An arginine on one of the target's loops reaches toward an aspartate and a tyrosine of the binder, at a site where charged side chains lie beside nonpolar patches. The target is a BrnT family toxin from Sphingomonadaceae, possibly a single domain of it, and the binder is an 89-residue minibinder.

Target sequence: MEIEFDPAKDEINRGKRHVPLAFGVEVFSDAEMLIVPTIRIEDEEQRYKAIGLIDGRLWTVIYVMREYRYRFISVRKSNGTEQRLYSGIAR

Starting binder: EGLTLEEKKELIKLLKIIFKSEGLEELVKLMEEAEKDPENVDVQIEDDDIYVSVLIDDELGERVLPIKKLKGNPEAVEKLIEIVEKAQQ

Predicted structure:
């Protein structure tokens, strides 16, 4: 897979989330990785979340598609609803 | 760790105010449904966008709202940002 990102957003992610955006590549190595589409109300550009397990912890990558490349916007630990979705439990 | 149940309840109230001020009636209705089970709601701020997530029957319904377009009630938006950013730290 080929990825790209805005260096300014990478700096923000490193400061706010303590990982580089490139760390998100490891989410896509999870054979049980879950992709969830989202819709930005104004632009209608399709955003995606990839939710996957890295070393016992769930992580979420927020990205868009640019032709053949994944453009990473944010990489962070998964929130509660993302974790529940990944586990397949509606509780 | 994330938002407490009380923070989720307050955020739902703020979102209803914000959506009403923007004339986004579909999203007001979504928040009214979400209010029935606030534990299934999460709010995040990424790249100056507000992500509102509602988990219903094993499906995640999510809407992304650019902060710069939410002008009808700036006080409610500011309060929402304060709650979410504090919880994200």
């Amino acid at each position: 897979m080929e990825i790209e990102f805005d260096p300014a957003k990478d700096e923000i992610n490193r400061g706010k989330r303590h990982v580089p955006l490139a760390f998100g590549v490891e989410v896509f190595s999870d054979a049980e990785m879950l992709i969830v589409p989202t819709i930005r109300i104004e632009d209608e550009e399709q955003r995606y979340k990839a939710i996957g397990l890295i070393d016992g912890r769930l992580w979420t990558v927020i990205y868009v598609m640019r032709e053949y490349r994944y453009r990473f916007i944010s990489v962070r630990k998964s929130n509660g609803t993302e974790q529940r979705l990944y586990s397949g439990i509606a509780r | 760790e994330g938002l407490t149940l009380e923070e989720k309840k307050e955020l739902i109230k703020l979102l209803k105010i914000i959506f009403k001020s923007e004339g986004l009636e579909e999203l007001v209705k979504l928040m009214e449904e979400a209010e029935k089970d606030p534990e299934n709601v999460d709010v995040q701020i990424e790249d100056d966008d507000i992500y509102v997530s509602v988990l219903i029957d094993d499906e995640l319904g999510e809407r992304v709202l650019p902060i710069k377009k939410l002008k009808g009630n700036p006080e409610a938006v500011e309060k929402l940002i304060e709650i979410v950013e504090k919880a994200q730290q």

All structures and binding changes here are computed, and none was confirmed by measurement. Each mutant is compared with its parent, the best design up to that point. Mutations always refer to the binder.

Does D47M strengthen the binding of the binder to the target?

Result: No, predicted binding stays about the same. The binder's loop aspartate forms a salt bridge with target K9, whereas methionine rests against target K9, I12 and I73. Nonpolar contact may roughly repay the lost charge pair. The parent is unchanged.

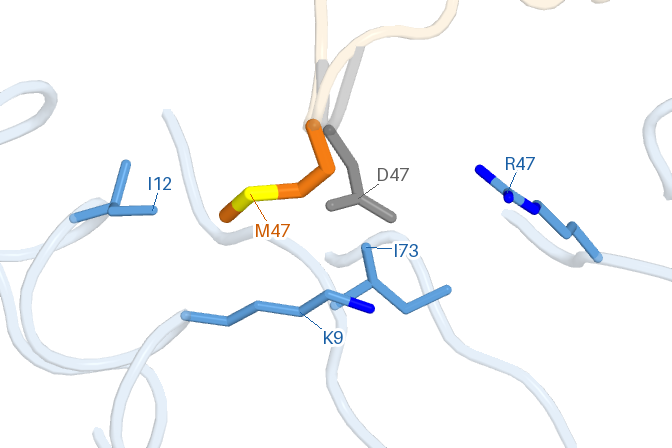
D47M near target K9, I12, R47 and I73, with the old side chain gray, the new one orange and target residues blue. The close-ups each come from a single predicted structure, whose polar contacts are dashed; the text goes by what most predictions agree on, which may be fewer bonds.

Is E62Q likely to be harmful to binding?

Result: Yes, likely harmful, by prediction. On the binder's third strand, E62 lies against target T38 and pairs with target K49, despite the like charge of target E82 nearby. The mutant cannot be placed reliably on the target and is dropped. Glutamine probably gives up the salt bridge without adding compensating surface.

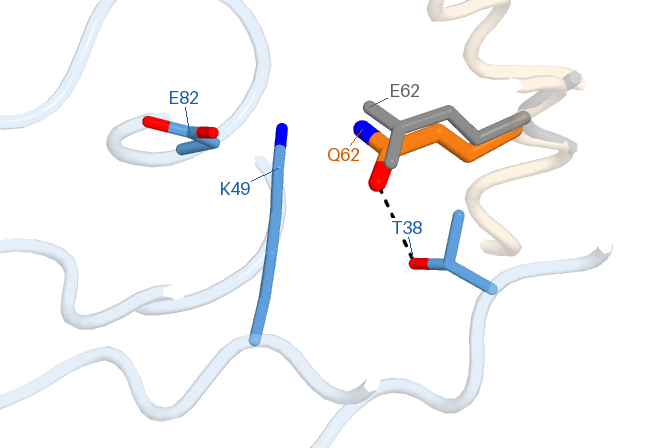
E62Q with target T38, K49 and E82.

Would the Y51K and V64M mutant be a stronger or a weaker candidate for binding?

Result: Weaker, the prediction suggests. Binder Y51, on the second strand, hydrogen bonds to target R47 and contacts target I62. Binder V64 makes backbone hydrogen bonds with target I39 and I41. The mutant's binding mode is uncertain. Lysine could be repelled by target R47, or methionine could disturb the backbone pairing. Neither is kept.

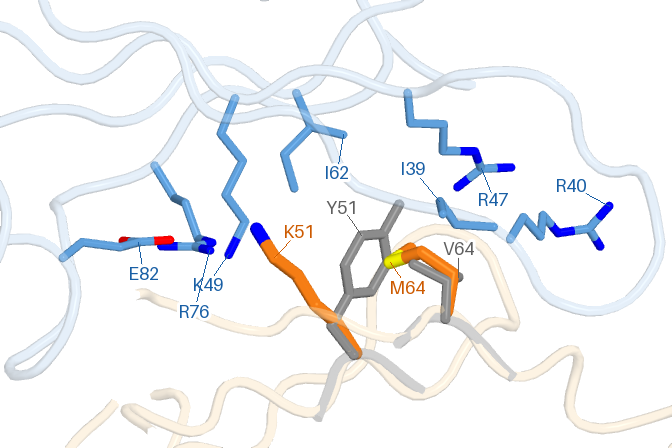
Y51K and V64M laid onto the parent's pose, near target I39, R40, R47 and I62.

Would P66E be a step backward for this binder?

Result: Yes, predicted binding worsens. Binder P66, on the third strand, leans on target R40. Glutamate might seem a natural partner for arginine, but no dependable complex emerges. Proline's rigid ring may help shape this end of the strand, and it stays.

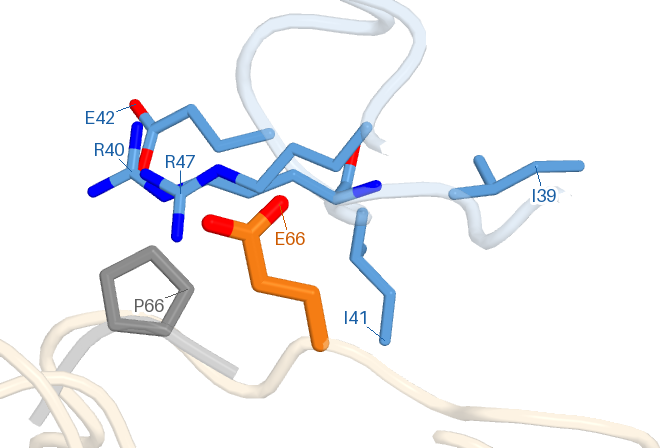
P66E laid onto the parent's pose, near target R40, I41 and E42.

Do Y51F and E59A together strengthen binding?

Result: No, binding is predicted to get weaker. Phenylalanine keeps the ring of binder Y51 but lacks the hydroxyl that can hydrogen bond to target R47. Binder E59 only grazes target L85, so the hydroxyl is the likelier loss. With both changed and the mutant's placement unclear, that remains an inference. Both are discarded.

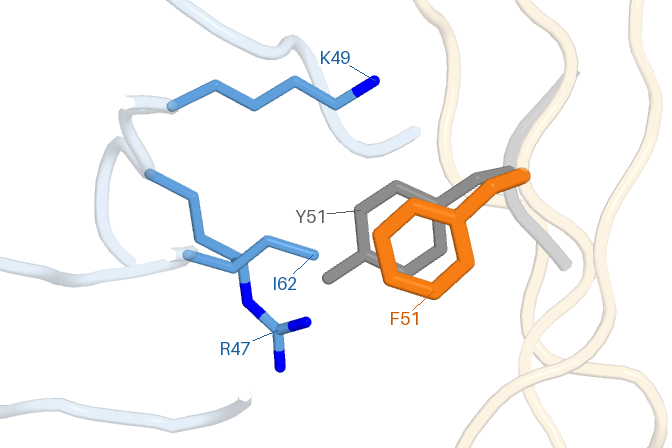
Y51F with target R47, K49 and I62.

Are L60F, L65A and K69S together likely to be harmful?

Result: Yes, they are predicted to harm binding. In the parent, binder L60 sits against target V36 and L85, binder L65 against target I41, and binder K69 pairs with target E42. The mutant enlarges one leucine, trims the other and removes the charge. It finds no convincing fit, and any of these could be responsible. None is retained.

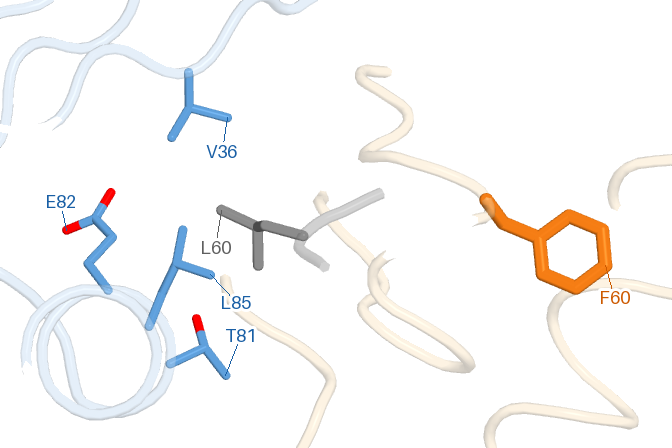
L60F laid onto the parent's pose, among target V36, T81, E82 and L85.

Would the Q44D and Q88E mutant be a stronger or a weaker candidate?

Result: Stronger, as modelled. On the binder's first strand, Q44 simply rests on target R76, while D44 forms a salt bridge with it and hydrogen bonds to target N79. On the binder's last helix, Q88 brushes target K16 and R17, while E88 pairs with both. The acids plausibly complement this basic patch, though their shares cannot be separated. This mutant becomes the parent.

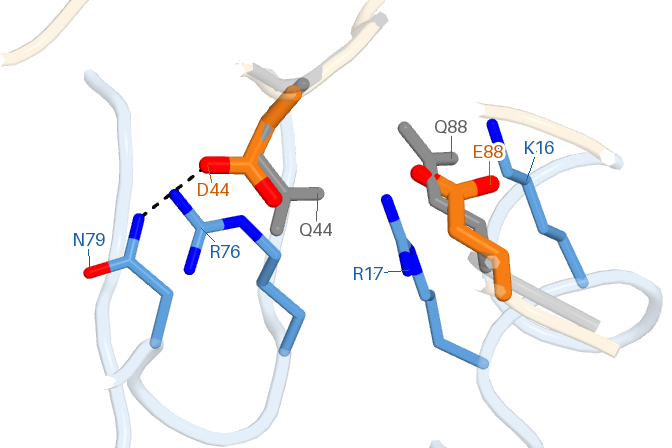
Q44D and Q88E with target K16, R17, R76 and N79.

Would D47G be a step backward?

Result: No, it is a predicted step forward. In this parent, binder D47 pairs with target K9 and R47 and touches target I73. Glycine makes no lasting contact, so the contacts do not explain the gain. Since methionine was neutral here earlier, the charge looks dispensable, and glycine may let the loop turn more easily. D47G is carried forward.

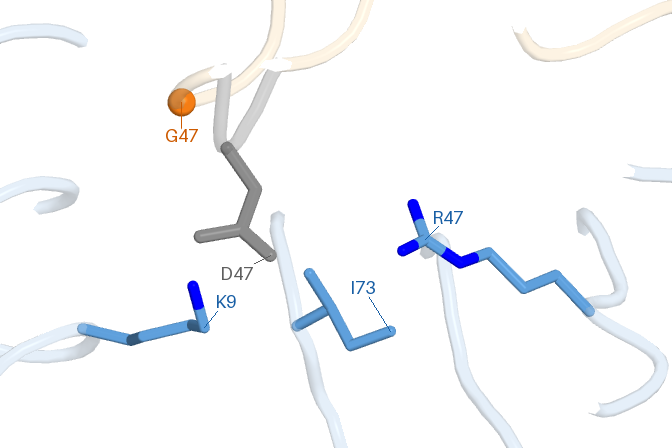
D47G with target K9, R47 and I73.

Do D37N, D57S and D58K together strengthen binding?

Result: No, computed binding gets weaker. All three lie in binder loops. Positions 37 and 57 stay clear of the target before and after, and K58 adds only a glancing touch on target G88 to the aspartate's faint contact with target L85. The contacts offer no clear cause, and the parent stands.

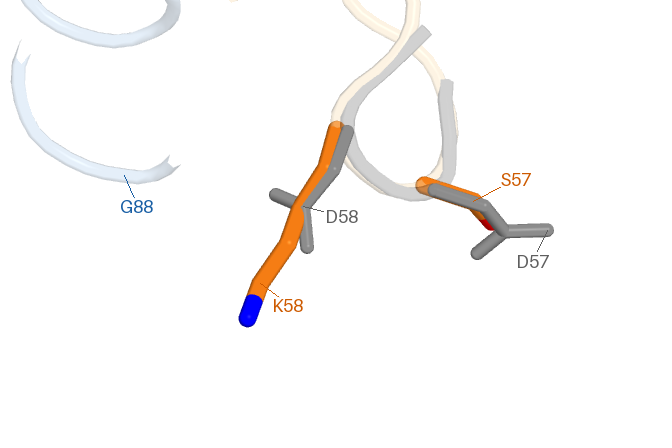
D57S and D58K, with target G88.

Are E39I and R63W together likely to be harmful?

Result: Yes, the prediction is that they are. Binder E39, in a loop, makes a backbone hydrogen bond to target R84, whereas isoleucine merely skims target T81. Binder W63 presses on target I39, which the arginine hardly reached, but binder V64 loses its packing there. The losses may outweigh the gains, which include a hydrogen bond from binder S53 to target K49. Neither mutation is kept.

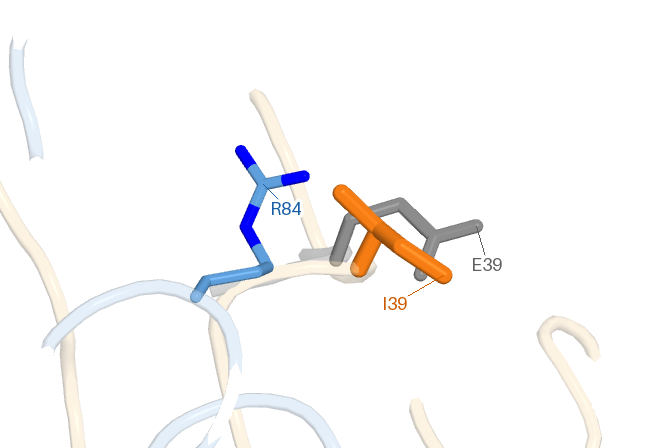
E39I with target R84.

Would the E62W mutant be a stronger or a weaker candidate?

Result: Stronger, it seems from the prediction. The binder gives up its salt bridge to target K49, but tryptophan spreads across target P37, T38, R47, Y48 and K49. It also hydrogen bonds to the backbone of target V36 and P37, and its own backbone pairs with target I39. Some contacts elsewhere go, including the salt bridge from binder D49 to target R40. Unlike glutamine, the broad ring apparently more than repays the lost charge. This is the new parent.

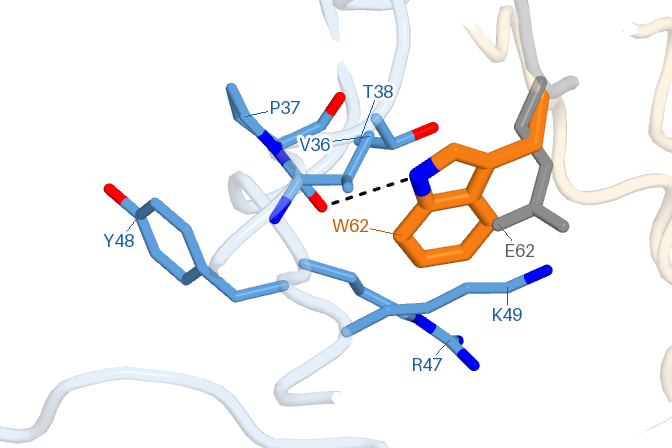
E62W with target V36, P37, T38, R47, Y48 and K49.

Would E1D, L55M and K69I together be a step backward?

Result: Yes, modelled binding worsens. Binder position 1 remains away from the target, and M55 meets the same target residues as L55: T81, R84 and L85. Binder K69, now paired with target E44, loses that salt bridge as isoleucine. This is the most visible cost, although methionine's greater flexibility could also matter. All three are dropped.

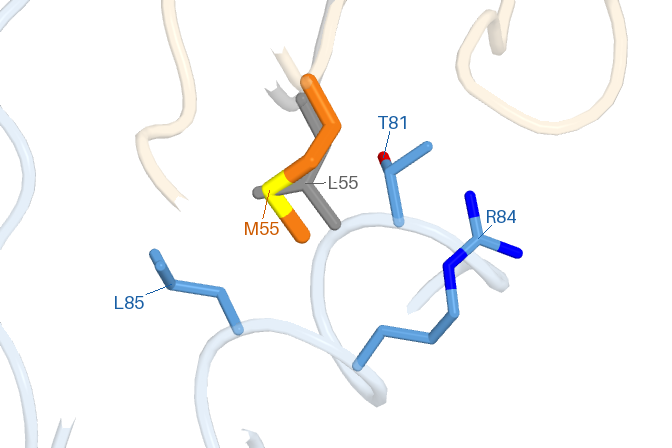
L55M with target T81, R84 and L85.

Do D58K and R63F together strengthen binding?

Result: Yes, they are predicted to. On the binder's third strand, R63 scarcely meets target I39, while F63 settles against target I41, a suitable nonpolar partner. Binder K58 only brushes target L85, G88 and I89. D58K also appeared in a weaker mutant, so phenylalanine is the more plausible contributor, but it is never tested alone. Both are carried forward.

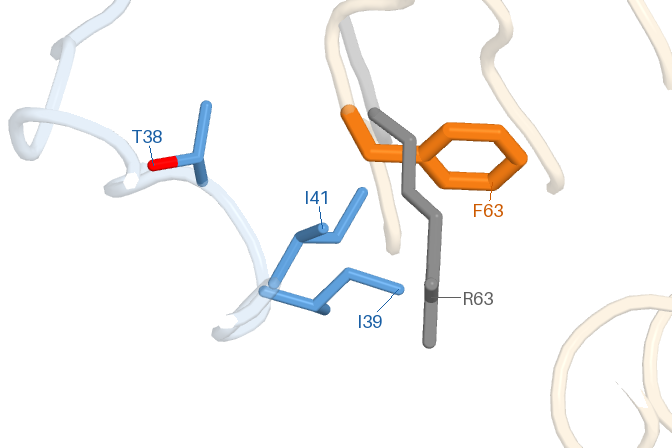
R63F with target T38, I39 and I41.

Are Y51I and W62E together likely to be harmful?

Result: Yes, and the predicted loss is large. Isoleucine gives up binder Y51's hydrogen bond to target R47 and its contact with target I62. Binder E62 regains the salt bridge to target K49 and touches target T38, but loses the ring's wide footprint and the backbone hydrogen bonds. The earlier gain from E62W alone suggests that reversing it explains at least part of the drop. The parent keeps both aromatics.

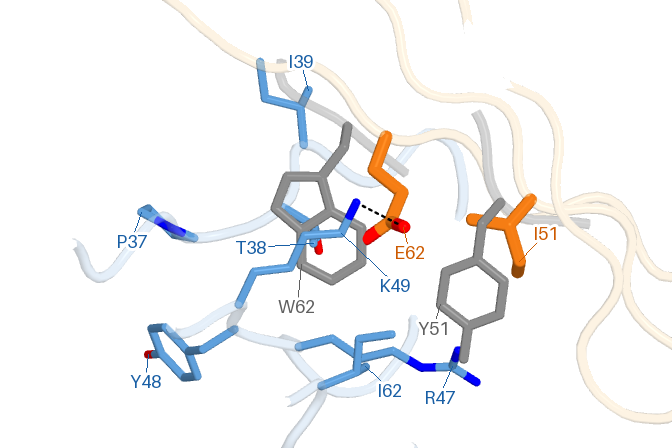
Y51I and W62E with target P37, T38, I39, R47, Y48, K49 and I62.

Would the E59R mutant be a stronger or a weaker candidate?

Result: Neither; it is predicted to be about equivalent. On the binder's third strand, glutamate and arginine alike just graze target L85. With no charged partner engaged, the sign of the charge seems to matter little. The parent keeps E59.

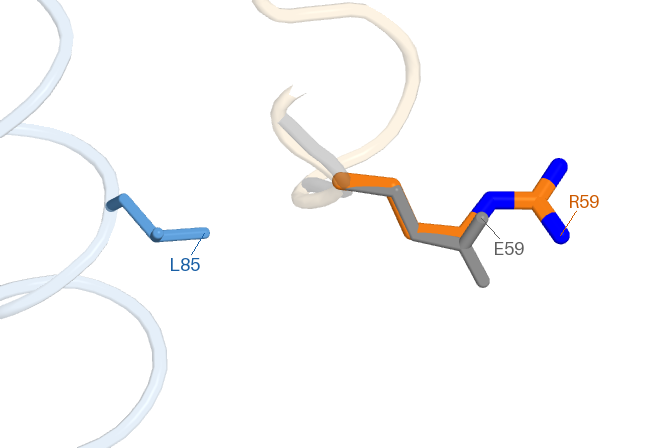
E59R with target L85.

Would D42M and E46N together be a step backward?

Result: Yes, predicted binding worsens greatly. Both lie on the binder's first strand. D42 hydrogen bonds to target T81 and to the backbone of target G80 and T81; methionine stays against target N79 and T81 without those bonds. Binder E46 pairs with target R17 and R76 and hydrogen bonds to target S74, while the shorter asparagine only skims target I73 and S74. Stripping both polar anchors probably explains the drop, and neither mutation is kept.

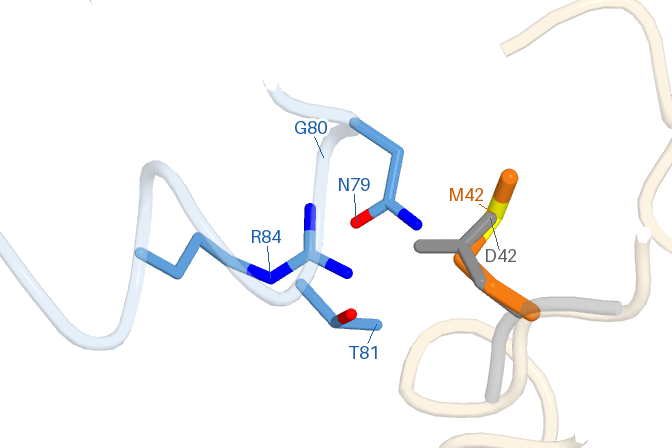
D42M with target N79, G80, T81 and R84.

Do E1R, L30A and E46Q together strengthen binding?

Result: Yes, computed binding strengthens. Binder positions 1 and 30 have no persistent target contact before or after. Binder Q46 trades the glutamate's salt bridges for hydrogen bonds to target N13 and R17 and rests on target S74, while binder D44 picks up a salt bridge to target R17. Glutamine keeps the reach that asparagine lacks, so length may matter more than charge here, though the other mutations could contribute. All three are kept.

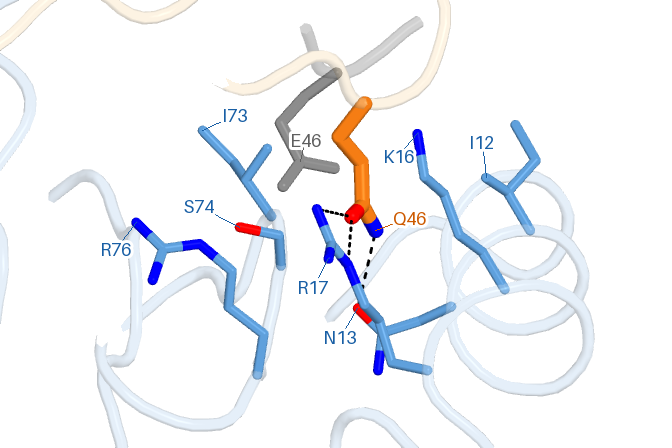
E46Q with target N13, K16, R17, S74 and R76.

This last mutant is the best overall. It carries E1R, L30A, Q44D, E46Q, D47G, D58K, E62W, R63F and Q88E, and is predicted to bind far better than the starting design, with a confidently modelled interface.

Final binder: RGLTLEEKKELIKLLKIIFKSEGLEELVKAMEEAEKDPENVDVDIQGDDIYVSVLIDKELGWFVLPIKKLKGNPEAVEKLIEIVEKAEQ

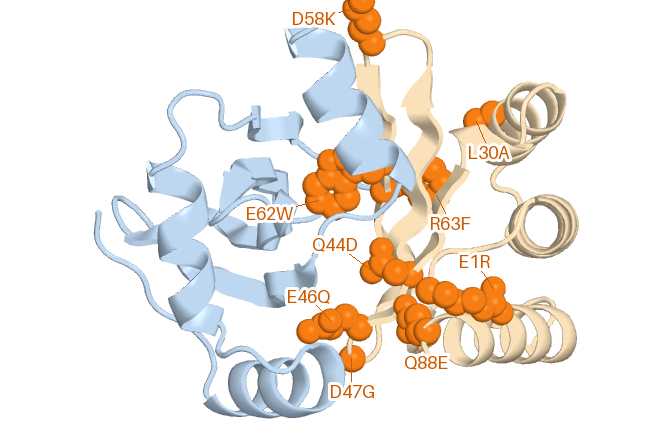
The final complex, with the target pale blue, the binder pale orange and side chains that differ from the start as orange spheres.

What does this target want from a binder?

The predictions favor aromatics beside the target's stretch from V36 to I41. The clearest case is tryptophan at binder position 62, which combines broad packing with hydrogen bonds to the target's backbone. Phenylalanine at 63 covers target I41, and tyrosine at 51 offers a hydroxyl to target R47 and a ring to target I62, though neither is tested alone. Binder L55 and L60 supply nonpolar contact around target L85.

Along the polar side, the predictions favor acids at binder positions 44 and 88 facing target K16, R17 and R76, a long hydrogen-bonding side chain at 46, and aspartate at 42 to hold target T81. Glycine suits the binder's loop at 47, while 59 tolerates either charge.

They argue against glutamine or a return to glutamate at binder position 62, and against glutamate at 66. Combinations that remove binder Y51 or K69, or strip the hydrogen bonds of binder positions 42 and 46 together, also fare worse. Individual salt bridges appear replaceable, particularly when broader packing or new hydrogen bonds take their place.